The target was an HMA domain-containing protein from Cellulomonadaceae. The site lay on a β-strand, a neighbouring helix and the loops around them.

Target sequence: MFRSVAGGTPGGRSQGRVVGEPRSARPYAHPVPSYRVRVVPGVLHRGVDPAAVLPAAIEAAGERTTVEAGTVEVVRGEPRITVRYEALDDQTASDVGRAVVARVGELVVVETSRVTRRSGARWYPMR

Starting 63-residue minibinder: MRRRRERESREAFRRAVEMARRIFRAFERGDFDRRFVLTFKPSAISPAAAVLITVLLLLRFRQ

In silico complex, binder last:
Amino acid sequence: MFRSVAGGTPGGRSQGRVVGEPRSARPYAHPVPSYRVRVVPGVLHRGVDPAAVLPAAIEAAGERTTVEAGTVEVVRGEPRITVRYEALDDQTASDVGRAVVARVGELVVVETSRVTRRSGARWYPMR
Amino acid sequence: MRRRRERESREAFRRAVEMARRIFRAFERGDFDRRFVLTFKPSAISPAAAVLITVLLLLRFRQ
Repeated sequence: MFRSVAGGTPGGRSQGRVVGEPRSARPYAHPVPSYRVRVVPGVLHRGVDPAAVLPAAIEAAGERTTVEAGTVEVVRGEPRITVRYEALDDQTASDVGRAVVARVGELVVVETSRVTRRSGARWYPMR
Repeated sequence: MRRRRERESREAFRRAVEMARRIFRAFERGDFDRRFVLTFKPSAISPAAAVLITVLLLLRFRQ
């Protein structure tokens, strides 16, 4: 039943074989889930430089967690700002998203916002 | 570290300008169904990202 392939470890302590660990290739850490908050900005508040908006969003997330990326999109004429970040669970992710939305809201009217969680290649709403 | 950030910023700026040109060209043709996406690493969010966001906001309010 077992396949003792040649790449196996020499001493009983293998890199994951015989061991009951089902994770092949031994992912060493529990992967930290990726989340993103997407904000559709509206009208800028008086005196605000639009150049400040994305950096402020990224900074707000970065004060709380690891930021993976910031994204600007235009979809059918609608601008969107997205910050992708790590969180250990949905509640922490929501807290980060609220902080980002709050910070962006100091600079623009926030028309909509949404936090999603990554699963594979797709992003899902949190319930 | 500092030189790497400067190079990343310059590259992000070039990408932002190129994307802005594509967006303007699409909007001049009335192609509002197009989707444009530009992603920045946190270390490269400098003025290049700000330029692109300014352009996108101006396009939105033109409508």

Nothing was measured experimentally; all structures and binding effects were computational predictions. Each variant was made from, and compared with, the best design so far, called the reference.

## Variant 1: V37T/A44E/L57F

The edits fell in the binder's strand, a loop and its second helix. The starting design had no reliable pose, so the old residues had no assignable contacts. With V37T/A44E/L57F, predicted binding went up, and this variant became the reference.

Binder F57 sat against target P41, L44, P50, V53 and V108, T37 lay against target E73, and E44 made no consistent contact. An aromatic ring filling that hydrophobic patch was a plausible source of the gain, though no edit was tested alone.

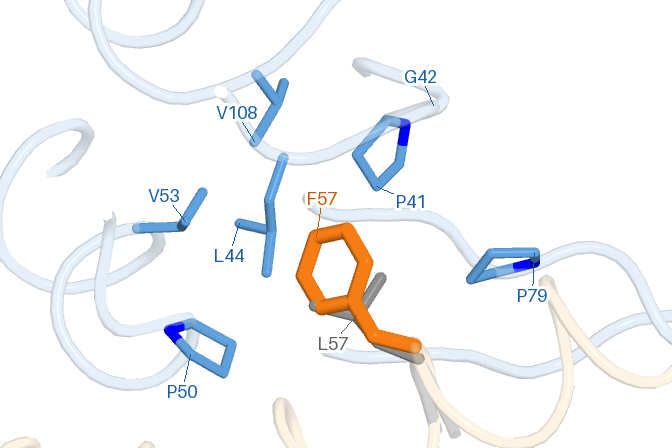
L57F near target P41, L44, P50, V53 and V108, with the old side chain gray, the new one orange and target residues blue. In every panel, a dashed line is a polar contact in that particular model; some don't hold up in repeat predictions, and the text doesn't count them.

## Variant 2: R34M/R35E/S43V

Binder R34 grazed target V74, V75 and R76. R35 rested on target V75, near the like-charged R80, and S43 had no stable partner. Relative to the reference, these edits made a poorer predicted binder and were dropped.

No dependable pose remained. Removing both arginines and placing an acid near target E73 may have upset the local electrostatics.

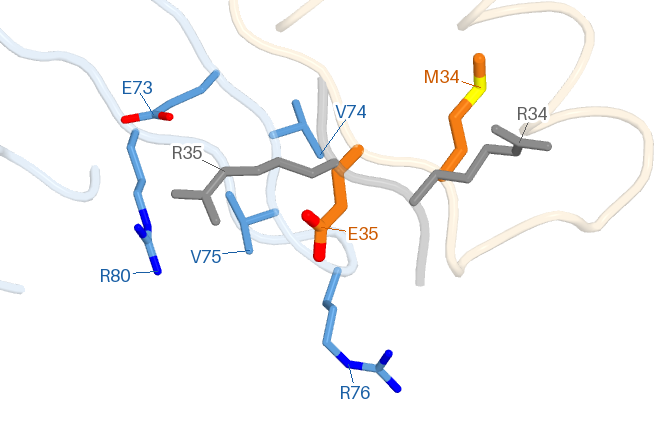
R35E and R34M beside target E73, V74, V75, R76 and R80.

## Variant 3: I45V/I53L

Binder I45 touched target P55 and I58, while I53 touched target P50, A51, L54, V72 and I81. With I45V/I53L in place, the binder was predicted to bind more tightly, and both edits were kept.

V45 now met target L54 and I58, and L53 met target V53, L54 and V72. Binder L56 lost target V72. Both edits preserved hydrophobic character, so a better fit of shape around the target helix was the likely explanation.

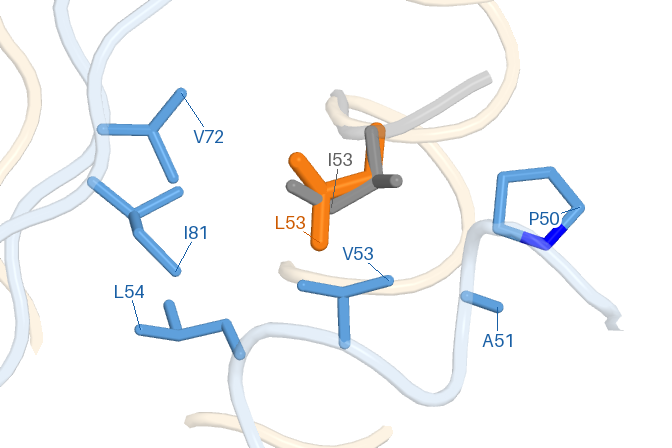
I53L among target P50, A51, V53, L54, V72 and I81.

## Variant 4: V45L/F61L

Binder V45 lay against target L54 and I58, and F61 against target V43. Predicted binding fell sharply with V45L/F61L, and the reference stood.

The variant could not be placed with confidence. Leucine may have fitted poorly where β-branched residues had served at 45, or covered less surface than the ring at 61.

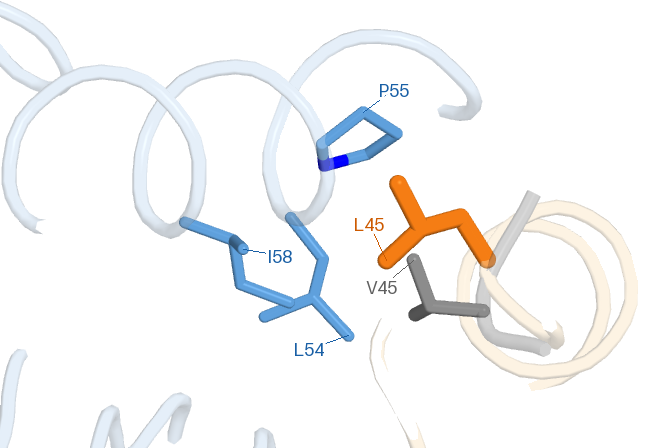
V45L next to target L54, P55 and I58.

## Variant 5: F40I

Binder F40, in the strand, leaned on target L54 and formed a backbone hydrogen bond with target G70. F40I made a far poorer predicted binder than the reference and was discarded.

This edit alone abolished the reliable pose. Isoleucine suits strands and offers the same backbone groups, so the loss probably came from the missing reach and flat face of phenylalanine.

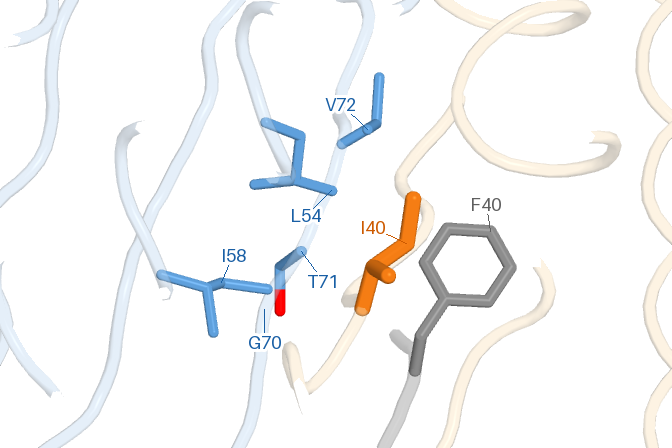
F40I, laid onto the earlier design's pose, with target L54, I58, G70, T71 and V72.

## Variant 6: F57M/R60Y

Binder F57 contacted target P41, L44, P50 and V108. R60 lay on target P79 and formed a salt bridge with target E111. Carrying F57M/R60Y, the binder was predicted to bind more loosely, so neither edit was retained.

M57 kept only target L44, while Y60 spread over target G77, E78 and P79 without the salt bridge. Flexible methionine seemed to fill the patch less well than a ring, though Y60 may have shared the blame.

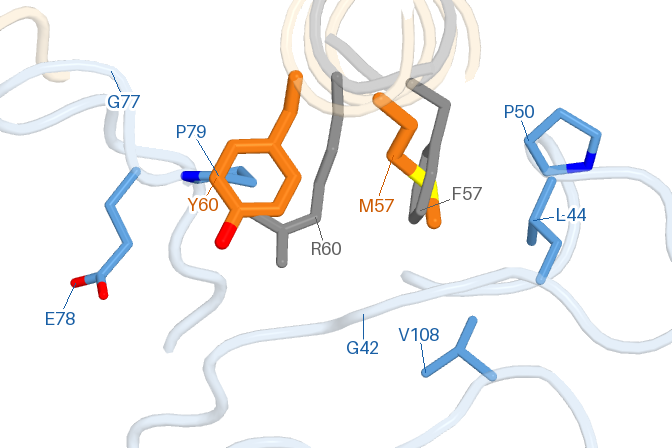
F57M and R60Y with target L44, P50, G77, E78, P79 and V108.

## Variant 7: R34E/L38H/L52M

Binder R34 brushed target V74 to R76. L38 paired its backbone with target V72, and L52 touched that same valine. These edits sent predicted binding steeply down and were set aside.

No trustworthy pose was found. A polar histidine in the pairing strand might have disturbed hydrophobic packing, but the charge reversal and the methionine could not be excluded.

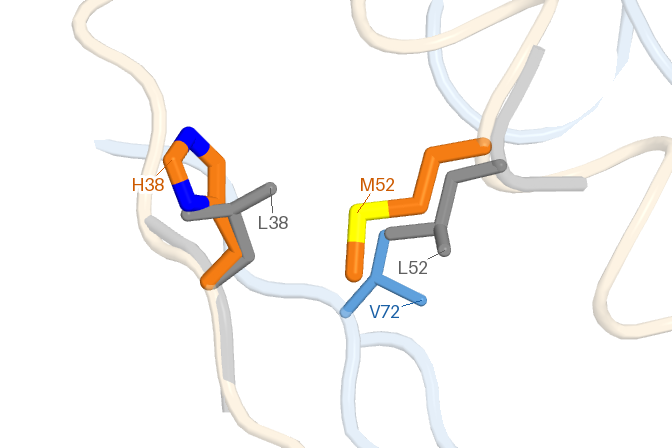
L38H and L52M around target V72.

## Variant 8: A49S

Binder A49, early in the second helix, sat against target L54 and P55. Relative to the reference, A49S gave a better predicted binder and was carried forward.

S49 only skimmed those residues, so the contacts did not explain the gain. A small polar group may simply have suited this rim of the interface.

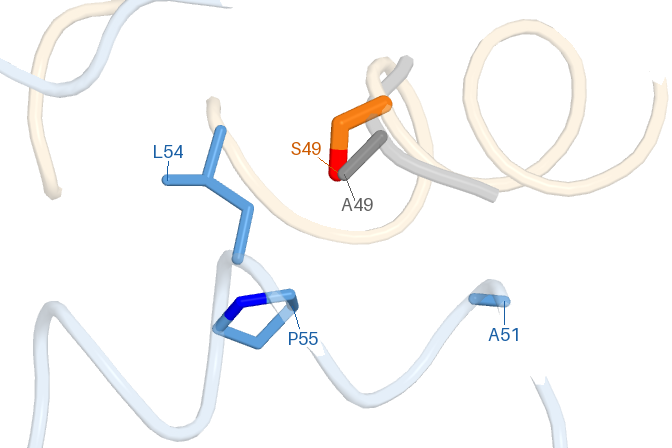
A49S beside target A51, L54 and P55.

## Variant 9: F32Y/F40Y

Binder F32, in the loop before the strand, rested on target R76. F40 still touched target L54 and bonded to the backbone of target G70. With both changed to tyrosine, the binder was predicted to bind much more loosely, and the reference stayed.

The pose became unreliable. Each edit added only a hydroxyl, which is costly to bury without a partner. Together with F40I, this suggested a close-fitting, nonpolar space at 40, although F32Y could also have contributed.

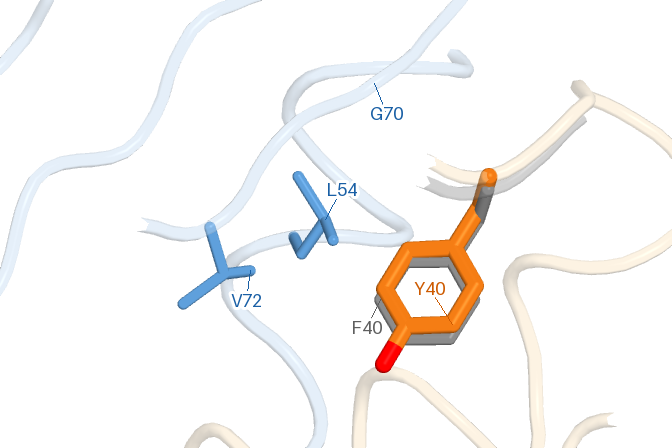
F40Y near target L54, G70 and V72.

## Variant 10: E11R/R60L

Binder E11, in the first helix, had no lasting target contact, and R60 lay on target P79. Predicted binding rose with E11R/R60L, which became the new reference.

R11 remained off the interface. L60 kept target P79 and binder F61 joined it there, while binder F27 lost target G77. Leucine plausibly suited the nonpolar proline ring, but an indirect effect of the charge change at 11 was also possible.

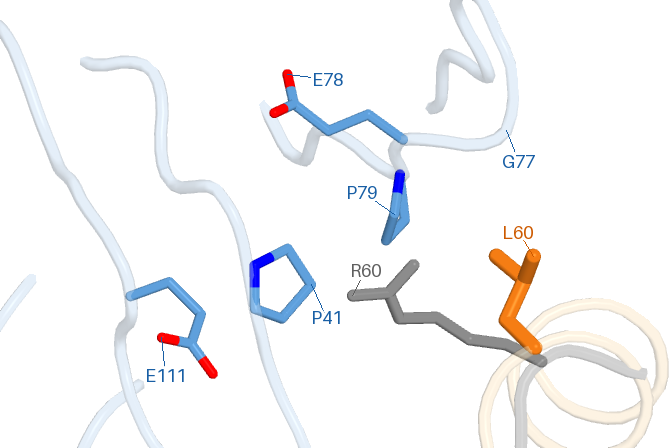
R60L with target P41, G77, E78, P79 and E111.

## Variant 11: R35P/L58A

Binder R35 formed a salt bridge with target E73 and touched target V75, close to the positive target R80. L58 had no regular target contact. These edits made a better predicted binder than the reference and were adopted.

P35 only grazed target V74 and V75, and A58 stayed uninvolved. Binder I23 gained target V74, and F32 gained target V74 and G77. Meanwhile, binder L53 lost target V72, and L56 and F61 lost target P79. Proline may have stiffened the approach to the strand and removed repulsion from R80 without adding an acid, as R35E had. The share due to L58A was unknown.

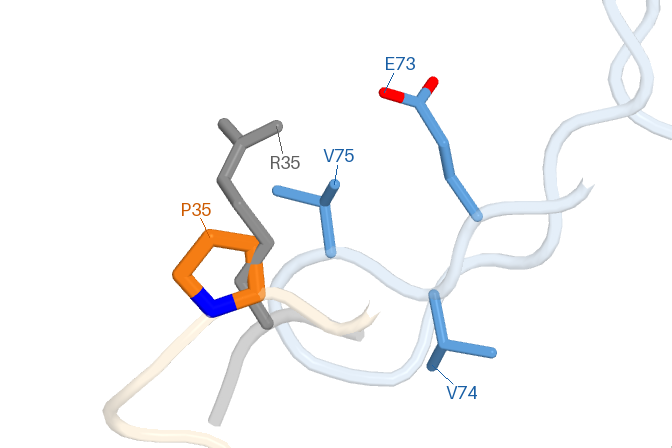
R35P alongside target E73, V74 and V75.

## Variant 12: P47A/F61A

Binder P47, at the start of the second helix, made no persistent contact, whereas F61 covered target G42 and V43. Once these edits were made, predicted binding was far looser, and they were not kept.

Neither alanine engaged the target. Binder F57 lost target V53 and V108, and L53 traded target A51 for V72. Removing the ring at 61 probably loosened the neighbouring hydrophobic cluster, though losing the proline may also have mattered.

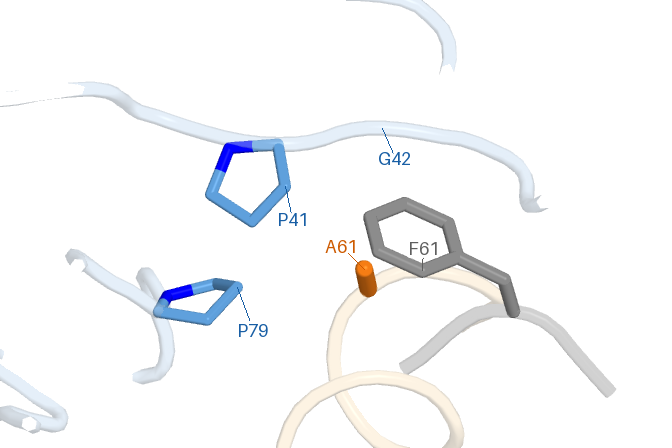
F61A, with the old binder laid onto the new pose, near target P41, G42 and P79.

## Variant 13: P47A/L56I

Binder P47 again had no stable partner, and L56 touched target V74. Predicted binding went down with this pair, leaving the reference unchanged.

I56 retained target V74 and A47 stayed clear. Binder T37 gained a hydrogen bond to target E73, A50 reached target A51, and L53 moved from target A51 to V72, but F57 lost target V53. Either edit could have nudged the helix, since proline can define a helix start and β-branched isoleucine suits helices less well than leucine.

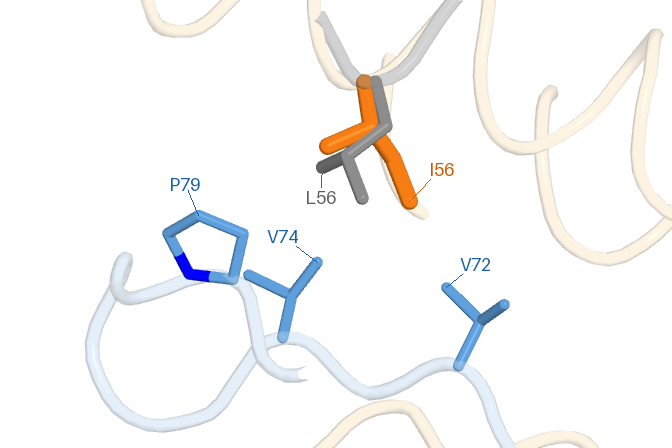
L56I with target V72, V74 and P79.

## Variant 14: S43H

Binder S43, in the loop after the strand, had no consistent target contact. S43H made an essentially equivalent predicted binder, so the reference was retained.

H43 also found no partner, although binder L53 picked up target V72. The position probably faced solvent, where another polar residue would change little.

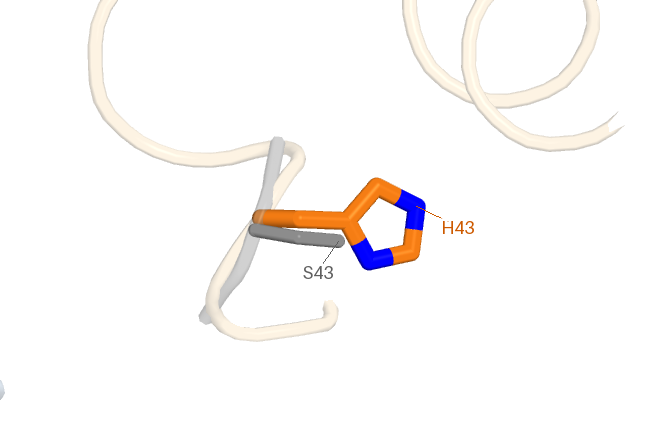
S43H, with no target residue close enough to be drawn.

## Variant 15: F32Y/F36W

Binder F32 touched target V74, R76 and G77. F36 lay against target V74 and hydrogen-bonded to its backbone. With F32Y/F36W, the binder was predicted to bind much more loosely, and the variant was rejected.

W36 preserved both interactions. Y32 held only target G77, now with a backbone hydrogen bond. Binder S49 gained target L54, but I23 lost target V74, L53 lost target A51 and F57 lost target V53. The larger rings may have crowded the cluster around V74 and displaced the binder.

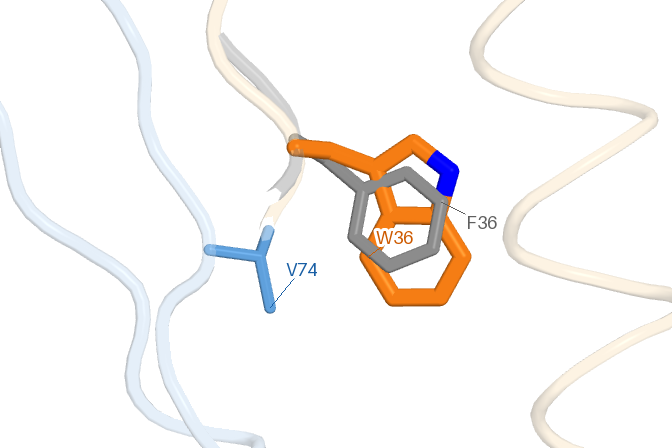
F36W against target V74.

## Variant 16: E18R/P47A/L56I

Binder E18, in the first helix, and P47 lacked steady partners, while L56 rested on target V74. Predicted binding declined with these edits, and none was carried forward.

R18 and A47 stayed away from the target, and I56 kept V74. Binder V45 lost target P55, L53 exchanged target A51 for V72, and F61 gained target P79. The result resembled P47A/L56I alone, suggesting that E18R did little to offset that pair.

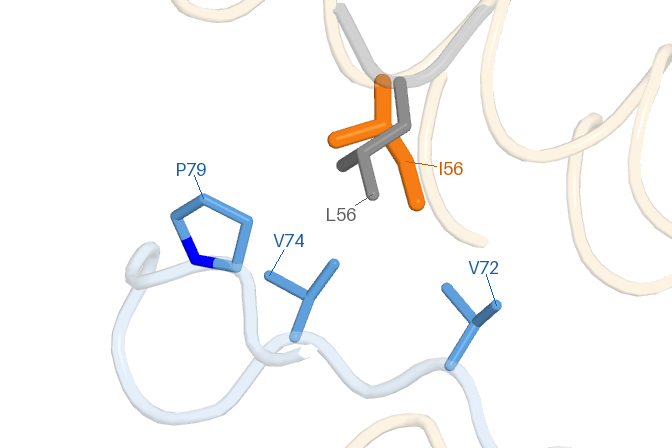
L56I in this variant, near target V72, V74 and P79.

## Variant 17: V45F/L53G

Binder V45 contacted target L54, P55 and I58, and L53 contacted target A51 and L54. Relative to the reference, V45F/L53G made a much poorer predicted binder and was dropped.

The pose shifted. F45 touched only target I58, and G53 made no stable contact. Farther away, binder I23 and F32 lost target V74, and F32 also lost target R76. Glycine probably left a cavity and weakened the helix, while phenylalanine may have been too bulky at 45.

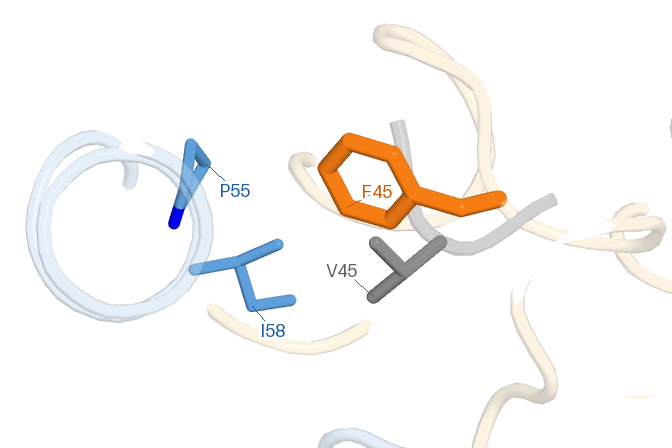
V45F, with the old binder laid onto the new pose, beside target P55 and I58.

## Variant 18: I23L/A50R/L52I

Binder I23 touched target V74, A50 brushed target A51, and L52 lay on target V72. With these edits the binder was predicted to bind far more loosely, so the reference held.

No credible pose survived. A long, charged arginine may not have fitted so close to the target helix, though both isomer swaps also altered interface residues.

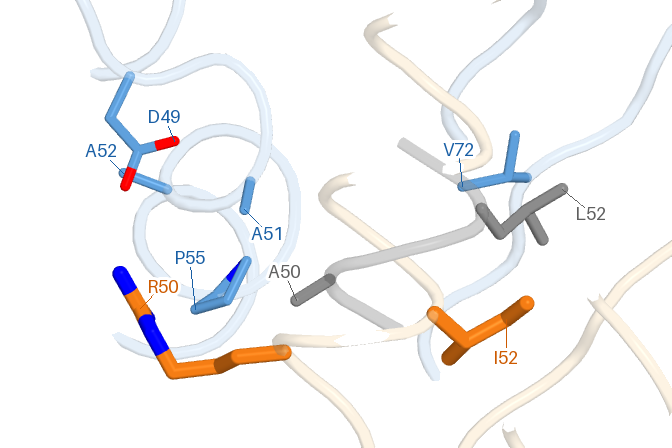
A50R and L52I with target D49, A51, A52, P55 and V72.

## Variant 19: M19L/V55T/L56I

Binder M19 and V55 had no regular target contacts, and L56 sat against target V74. Predicted binding dropped sharply with these edits, which were not adopted.

L19 and T55 remained off the interface. I56 added target P79, as did binder F61, and P35 settled on target V75. However, binder I23 lost target V74, T54 lost target P50 and F57 lost target V53. Changes at 19 and 55 may have disturbed the binder's own packing. L56I appeared only in losing variants, but never alone.

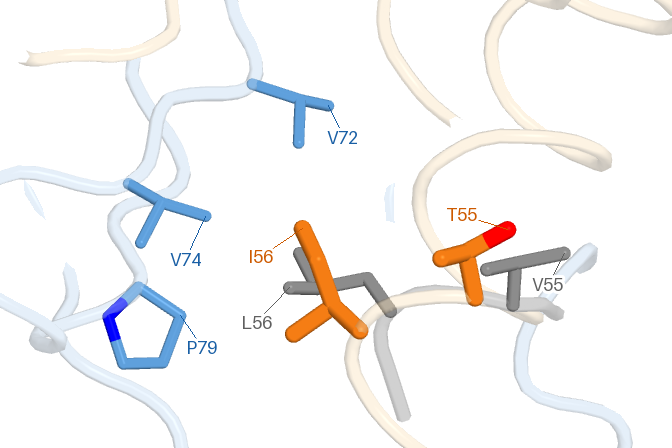
L56I and V55T near target V72, V74 and P79.

## The best design and what the target favored

The best design was variant 11, carrying E11R/R35P/V37T/A44E/I45V/A49S/I53L/L57F/L58A/R60L. Its modelled interface was confident, and its predicted binding was far better than that of the start.

Final sequence: MRRRRERESRRAFRRAVEMARRIFRAFERGDFDRPFTLTFKPSEVSPASAVLLTVLFALLFRQ

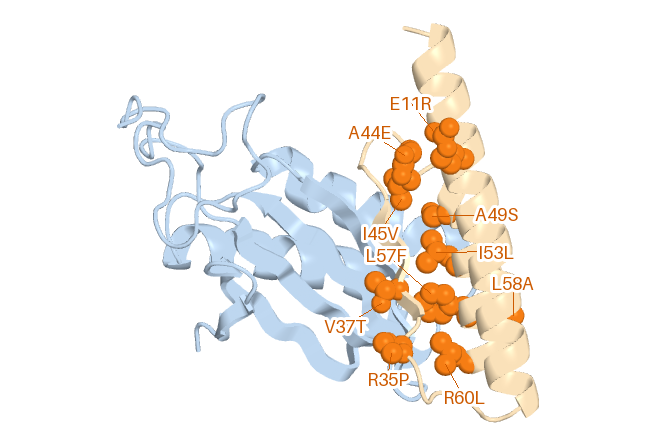
The final complex, with the target pale blue, the binder pale orange and side chains that differ from the start as orange spheres.

The predictions favored a paired strand flanked by closely fitted hydrophobic side chains. Binder F36, L38 and F40 made backbone hydrogen bonds to target V74, V72 and G70. Between them, T37 lay against target E73 and T39 hydrogen-bonded to target T71, while P42 met target V67 and E68. Binder I23, F32, F36 and L56 surrounded target V74, and L52 covered target V72.

Along the target helix, the predictions favored phenylalanine at binder position 40, compact valine at 45, leucine at 53 and serine at 49. Binder F57 filled the patch formed by target P41, L44, P50, V53 and V108. It was flanked by T54 on target P50, L60 on target P79 and F61 on target G42 and V43. Proline was favored at binder position 35, and the best design did without the earlier salt bridges to target E73 and E111.

The clearest change to avoid was F40I, the only losing edit tested alone. Evidence from combined edits also argued against larger or hydroxylated rings at binder positions 32, 36 and 40, loss of the rings at 57 and 61, bulk at 45 or 50, histidine at 38, glycine at 53, and P47A together with L56I. Apart from the polar strand contacts, the predictions favored nonpolar side chains of the right size and shape.